# Editing a nanobody against a bacterial RidA family protein

The target is a bacterial RidA family protein: MAPAHIVSHNPATVHPPAGGYCMGLELKQHRRLLFISGQVPERPDGTVPEGFEAQCEQAWRNVKEVLASAGLGVEHLVKVNTFLTDRAQLVTNRTIRRAALGDHQPALTVIVAETVNGKWLLEIEAIAAE

The starting nanobody, numbered sequentially rather than by an antibody scheme: QLQLVESGGGLVQAGGSLRLSCTASGSADDMGWFRQGPGKEREFVAVIDGFGGDPYYVDSVKGRFTISRDNAKNTLYLQMNSLKSEDTAVYYCAADKKSSKKGLYWGKGTRVTVSS

Predicted complex (target, then binder):
Amino acid sequence: MAPAHIVSHNPATVHPPAGGYCMGLELKQHRRLLFISGQVPERPDGTVPEGFEAQCEQAWRNVKEVLASAGLGVEHLVKVNTFLTDRAQLVTNRTIRRAALGDHQPALTVIVAETVNGKWLLEIEAIAAE
Amino acid sequence: QLQLVESGGGLVQAGGSLRLSCTASGSADDMGWFRQGPGKEREFVAVIDGFGGDPYYVDSVKGRFTISRDNAKNTLYLQMNSLKSEDTAVYYCAADKKSSKKGLYWGKGTRVTVSS
Repeated sequence: MAPAHIVSHNPATVHPPAGGYCMGLELKQHRRLLFISGQVPERPDGTVPEGFEAQCEQAWRNVKEVLASAGLGVEHLVKVNTFLTDRAQLVTNRTIRRAALGDHQPALTVIVAETVNGKWLLEIEAIAAE
Repeated sequence: QLQLVESGGGLVQAGGSLRLSCTASGSADDMGWFRQGPGKEREFVAVIDGFGGDPYYVDSVKGRFTISRDNAKNTLYLQMNSLKSEDTAVYYCAADKKSSKKGLYWGKGTRVTVSS
């Protein structure tokens, strides 16, 4: 059962979401917020995996590690912002994100932008709440 | 509720080939393969979208694996050539549906063992 303080909004007057997210996620009350800095696809030793697919999995692993440090899981994510570097990454990004989130559907933004280091093919920032 | 059933796994010598199949109980949007090797996390292998059918692969399998689908049969394939011991894993079929509020649908997996 979802906590009563979290409510999804998908009004019929807005184009419906294409799965894996909601159009709005309302927090009616919460005990804490966790702001997760943009996670670049670096391993703990600073190395970066080859290729977008491995980098995308690493970035999600990093998000999950930050959640875990606060005793939270992906079910606590309320907003996820993903910055891709190439439109060709969209399908793979969607597939890996849905695998990482399971049944959870946060509010979501995905755009194409340049990252500050050319080796980083994406970056993910997020907000969690309990 | 979408059901996915994988087949085609088995034991094969390094350098050999296998073809995996996954039959879905209905239509799906994106379909793909993940794998979980011994002592490892499940990892992305390949995906093919439902719009144009352009496939995407993890770098370690590019040129060796080919994903394809037959939408009339609701069946996804993975042709695996030039297999290496590192490809040993349980291979899972995954699919999504835009209309579903659930995450990815998963099969139970088919085991591939590559002996050296």

All structures and binding effects here are model predictions, and experiments might show something different.

## 1. What does Lys102→Gln do?

The binder's Lys102 makes a backbone hydrogen bond to the target's Arg98.

Prediction: The variant ranks about the same, so the starting design remains the incumbent. Gln102 keeps the bond, and the binder's Lys101 gains a backbone hydrogen bond to target Gln105. The positive charge at 102 appears dispensable, as suits a contact made through the backbone.

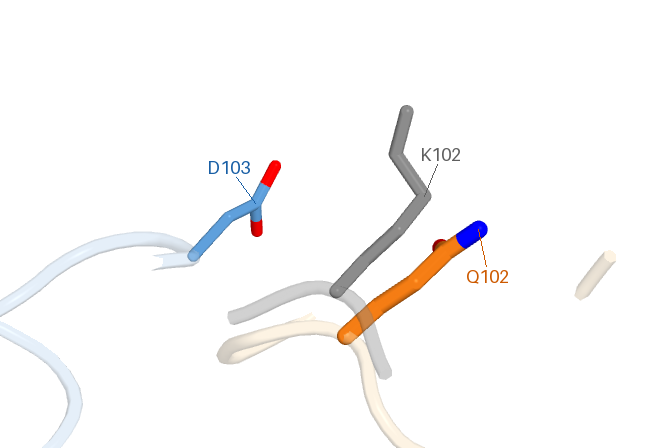
Lys102→Gln near target Asp103, with the old side chain in gray, the new one in orange and the target in blue. Here and below, any dashes link polar atoms that lie close in one sampled model; a bond that most other predictions lack is treated as absent in the text.

## 2. How does Asp30→Glu + Gly103→Phe fare?

The binder's Asp30 forms a salt bridge with target Arg94, and its Gly103 makes a backbone hydrogen bond to target Asp103.

Prediction: It ranks far worse than the incumbent. No reliable bound arrangement emerges, so there are no new contacts to interpret. A phenyl ring may not fit where glycine sat, though the longer acid could also contribute.

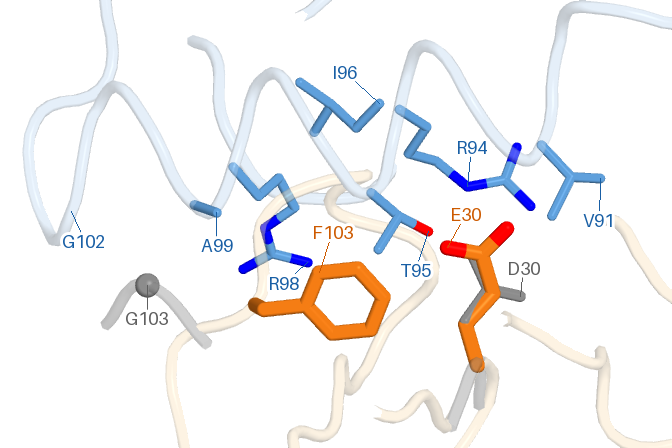
Asp30→Glu + Gly103→Phe laid onto the incumbent's pose, with target residues including Arg94, Arg98 and Gly102.

## 3. What follows from Gly103→Leu + Leu104→Trp?

Both binder residues grow. Gly103 bonds to target Asp103, while Leu104 rests against Arg98 and Ala99 on a target helix.

Prediction: The modelled interface deteriorates sharply, and the nanobody cannot be placed with confidence. Crowding against the helix is a plausible cause, but either edit could be responsible.

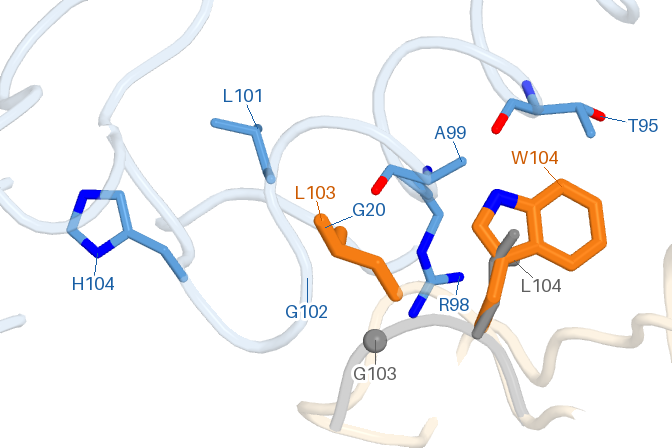
Gly103→Leu + Leu104→Trp overlaid on the incumbent's pose, with target residues including Thr95, Arg98, Ala99 and Gly102.

## 4. What about Lys101→Ser + Leu104→Ala?

Here both binder residues shrink. Lys101 only grazes the target's Asp103 and Gln105, whereas Leu104 covers its Arg98 and Ala99.

Prediction: This variant is far inferior by the score and has no dependable pose. Alanine offers much less nonpolar surface than leucine, so lost packing seems the likelier cause, although the edits are not separated.

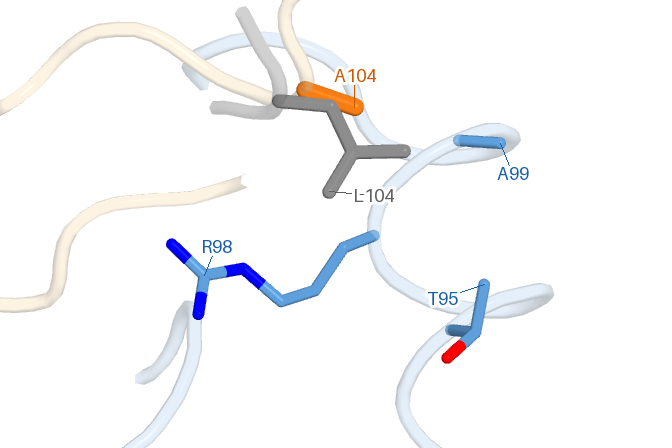
Leu104→Ala beside target Thr95, Arg98 and Ala99.

## 5. Where does Lys98→Tyr + Lys101→Thr lead?

The binder's Lys98 lies against Ala18 in a target loop, and its Lys101 skims target Asp103 and Gln105.

Prediction: The modelled interaction gets stronger, and both edits enter the incumbent. Tyr98 keeps the Ala18 contact, makes a backbone-to-backbone hydrogen bond with target Gly19, and both packs against and hydrogen-bonds to target Arg94. Thr101 stays peripheral. A neutral ring with a hydroxyl plausibly suits the arginine better than a positive lysine does, but the gain belongs to the pair of edits.

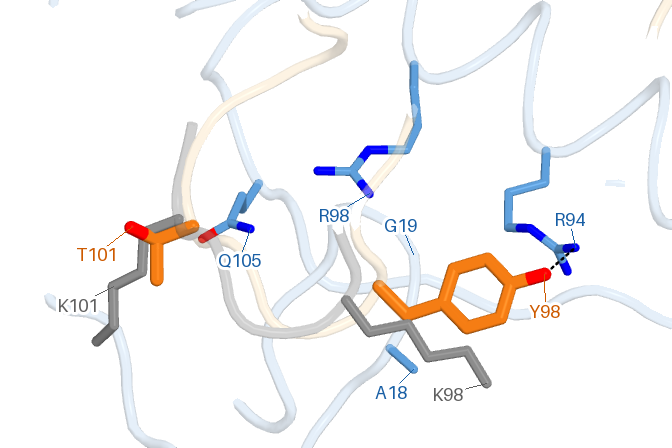
Lys98→Tyr + Lys101→Thr with target Ala18, Gly19, Arg94, Arg98 and Gln105.

## 6. How does Tyr56→Trp + Lys97→Asp compare?

In the incumbent, Tyr56 touches target Ala88 and Val91 and hydrogen-bonds to the Ala88 backbone. The binder's Lys97 makes a backbone hydrogen bond to target Arg98.

Prediction: The pair ranks worse and is dropped. Trp56 retains the Ala88 contacts but trades Val91 for target Gln89, while Asp97 hardly reaches Arg98. The lost nonpolar contact or the lost hydrogen bond could each account for the decline.

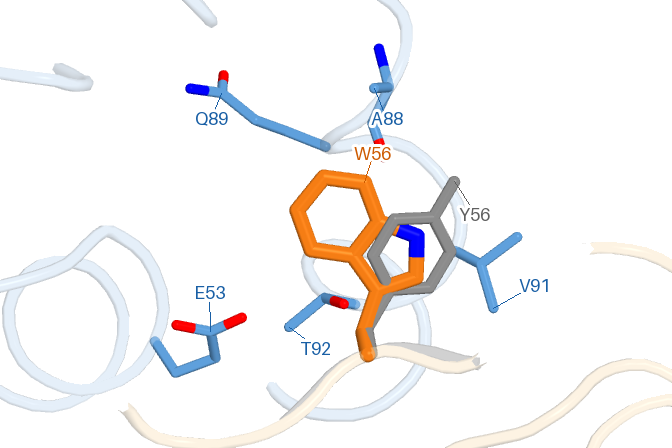
Tyr56→Trp among target Glu53, Ala88, Gln89, Val91 and Thr92.

## 7. What happens with Phe51→Ser?

The binder's Phe51 has no lasting contact with the target.

Prediction: The modelled interface is essentially unchanged, and the incumbent stays. Ser51 makes no steady contact either, which suggests the aromatic ring contributes little to this interface.

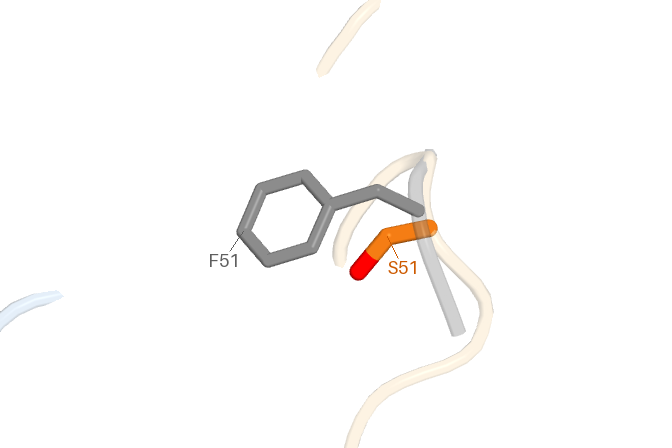
Phe51→Ser, with no target residue close enough to draw.

## 8. What happens with Asp54→Asn?

The binder's Asp54 also lacks a steady target contact. The edit removes a negative charge while keeping nearly the same shape.

Prediction: The variant is superior by the score and becomes the incumbent. Asn54 still has no stable partner, and the binder's Tyr56 loses its hydrogen bond and packing with target Ala88. These contacts do not explain the gain.

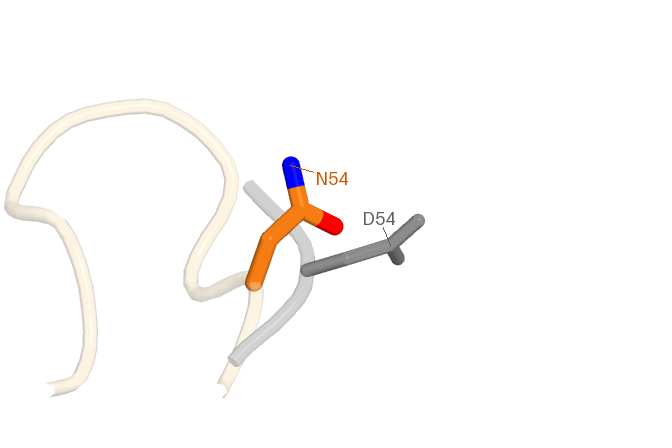
Asp54→Asn, with no target residue within drawing range.

## 9. What does Tyr56→Ile + Asp96→Gln do?

The binder's Tyr56 now leans on target Val91. Its Asp96 packs against target Arg98 and forms a salt bridge with it.

Prediction: The modelled interaction gets much weaker. Ile56 touches target Glu53 instead of Val91. Gln96 packs against the target's Arg94 and Arg98 and hydrogen-bonds to its Thr95 and Arg98. Binder Ser100 and Thr101 add backbone hydrogen bonds to target Arg98 and Gln105, respectively. The extra bonds apparently cannot make up for losing the salt bridge, the tyrosine packing, or both.

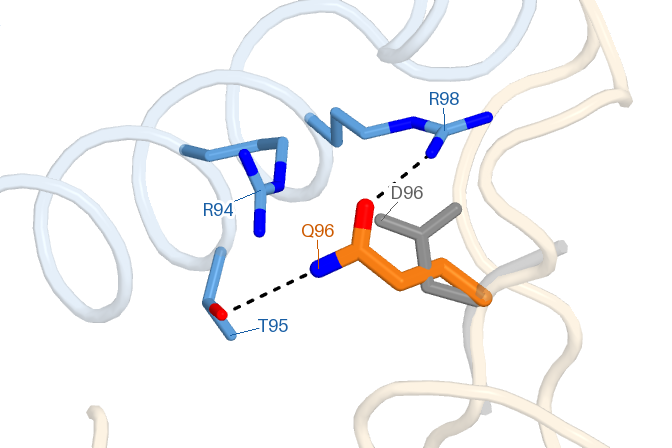
Asp96→Gln facing target Arg94, Thr95 and Arg98.

## 10. How does Asp96→Val + Thr101→Asn fare?

The binder's Asp96 pairs with target Arg98, while its Thr101 only brushes target Asp103 and Gln105.

Prediction: The modelled interface deteriorates, so neither edit is kept. Val96 still touches Arg98 but cannot form a salt bridge. Asn101 gains packing and a backbone hydrogen bond with Gln105.

Elsewhere, binder Lys102 gains a salt bridge with target Asp103, and binder Gly103 a backbone hydrogen bond to Arg98. The binder's Val47 and Tyr98 lose their packing on target Thr95 and Ala18, respectively. The missing Asp96 charge, shared with the previous variant, is a likely culprit.

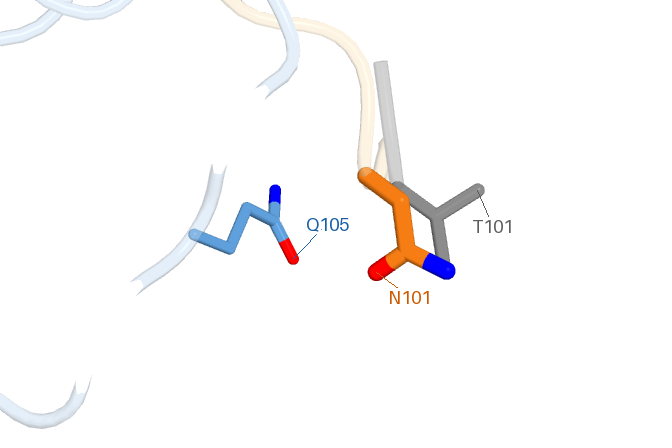
Thr101→Asn next to target Gln105.

## 11. What follows from Tyr98→Thr?

The binder's Tyr98 spans target Ala18 and Arg94, hydrogen-bonding to that arginine and to the backbone of target Gly19.

Prediction: It ranks far worse, with no trustworthy pose. This single edit shows that the model depends on the tyrosine. Threonine also carries a hydroxyl, but is probably too short to bridge the target's loop and helix.

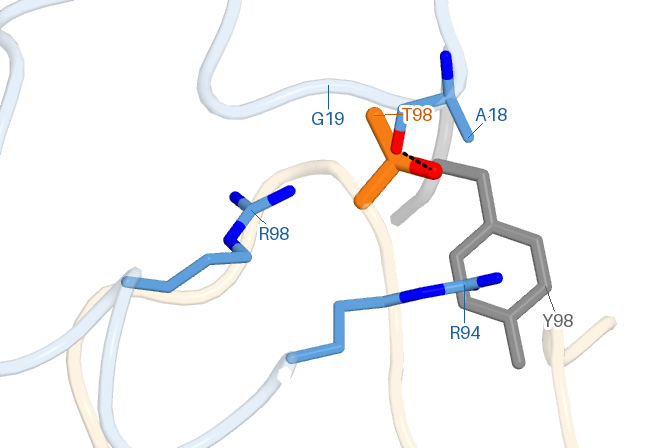
Tyr98→Thr with target Ala18, Gly19, Arg94 and Arg98.

## 12. What about Gly52→Ser + Thr101→Pro?

The binder's Gly52 has no steady partner, and its Thr101 sits at the fringe of target Asp103 and Gln105.

Prediction: The modelled interface improves, and both edits are carried forward. Neither new residue engages the target more than before. However, binder Asp49 gains a salt bridge with target Arg94, binder Glu41 adds packing on target Arg61, and binder Val47 loses touch with target Val91. Both edits restrict backbone freedom, so either might act indirectly through loop shape.

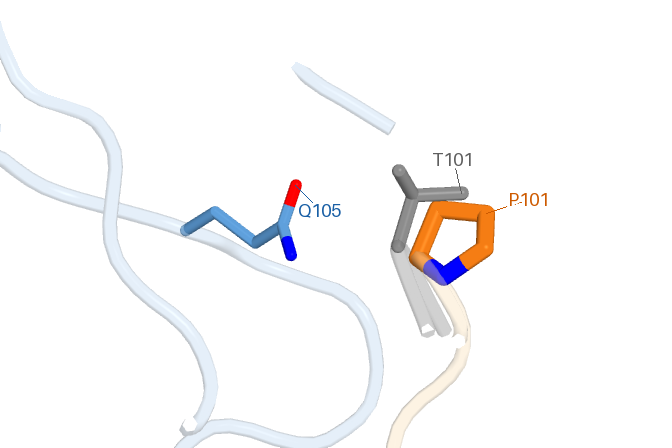
Thr101→Pro beside target Gln105.

## 13. How does Pro101→Asn compare?

The binder's Pro101 makes only glancing contact with target Asp103 and Gln105.

Prediction: The two designs are about level by the score, and proline stays. Asn101 is just as loosely engaged, suggesting that proline's rigid ring is not essential.

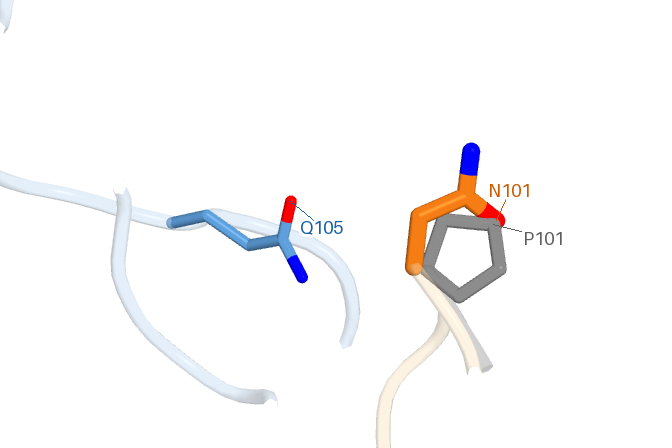
Pro101→Asn near target Gln105.

## 14. Where does Gly103→Glu lead?

The binder's Gly103, which has no side chain, makes a backbone hydrogen bond to target Asp103.

Prediction: The modelled interaction becomes far weaker, and no convincing pose is found. Glutamate could be repelled by Asp103, but the variants with phenylalanine or leucine here also lose their poses. A shortage of room, or a backbone shape that needs glycine, would fit all three.

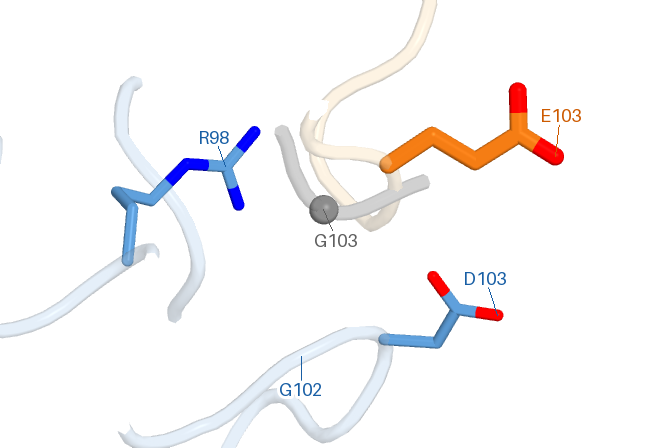
Gly103→Glu laid onto the incumbent's pose, with target Arg98, Gly102 and Asp103.

## 15. What does Lys102→Leu + Leu104→Ala do?

The binder's Lys102 has a backbone hydrogen bond to target Arg98, and its Leu104 sits against target Arg98 and Ala99.

Prediction: This pair ranks far worse, leaving the nanobody's placement uncertain. Position 102 tolerated glutamine earlier, while both variants containing Leu104→Ala fare badly. That points toward lost leucine packing without isolating it.

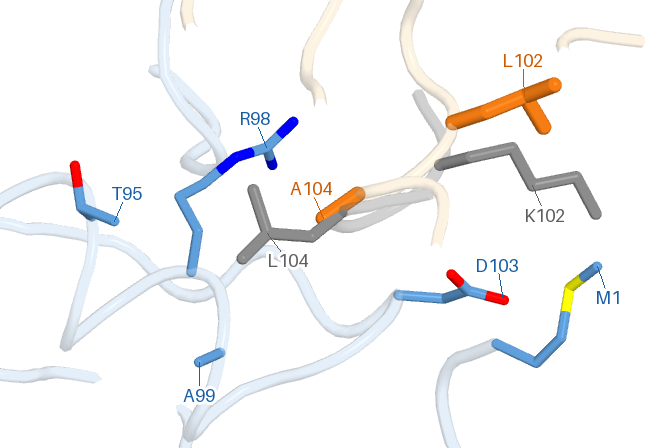
Lys102→Leu + Leu104→Ala overlaid on the incumbent's pose, with target residues including Thr95, Arg98, Ala99 and Asp103.

## 16. What happens with Pro101→Thr?

The binder's Pro101 lightly touches target Asp103 and Gln105. This edit restores threonine while retaining the binder's Ser52.

Prediction: The ranking hardly moves, and the incumbent stands. Thr101 remains at the margin of the interface. Since undoing the proline costs little, Gly52→Ser probably supplies the gain in variant 12.

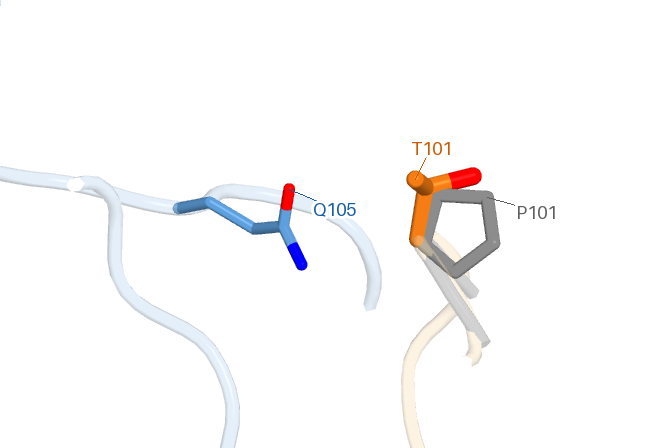
Pro101→Thr alongside target Gln105.

## The resulting design and what this target wants

The best design overall is: QLQLVESGGGLVQAGGSLRLSCTASGSADDMGWFRQGPGKEREFVAVIDGFSGNPYYVDSVKGRFTISRDNAKNTLYLQMNSLKSEDTAVYYCAADKYSSPKGLYWGKGTRVTVSS

It carries Gly52→Ser + Asp54→Asn + Lys98→Tyr + Lys101→Pro, ranks far better than the start, and has a confidently predicted interface.

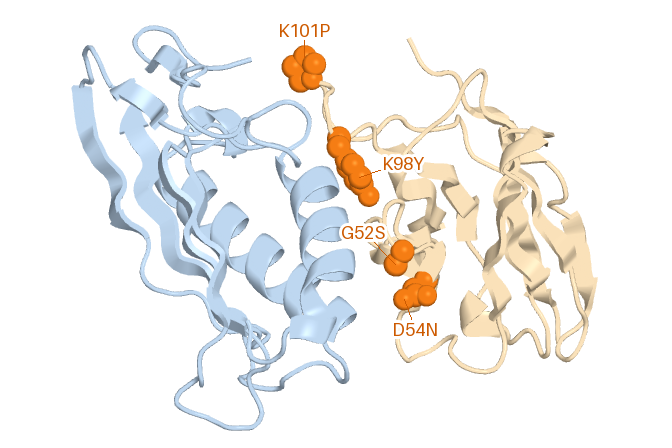
The final complex, with the target in pale blue, the binder in pale orange and the side chains that differ from the start as orange spheres.

The predictions favor a binder that meets the target's helical arginines with acids: Asp30 and Asp49 for target Arg94, Asp96 for target Arg98, and Glu41 for target Arg61. They also favor tyrosine at binder position 98, where it reaches both Ala18 and Arg94 on the target.

Nonpolar and aromatic side chains cover the surrounding helix surface. Binder Leu104 lies on target Arg98 and Ala99, and binder Tyr56 on target Val91 and Thr92. The binder's Phe34, Phe44, Val47 and Trp106 add packing around target Thr95 and Ala99, though no variant tests them.

The predictions further favor glycine at binder position 103, along with Ser52 and Asn54, which seem to help without direct contact. Binder positions 51, 101 and 102 each tolerate some change. The clearest things to avoid are a large side chain at binder position 103 and shortening Tyr98 to threonine. On the evidence of paired edits, it also looks costly to neutralize Asp96, replace Tyr56 or resize Leu104.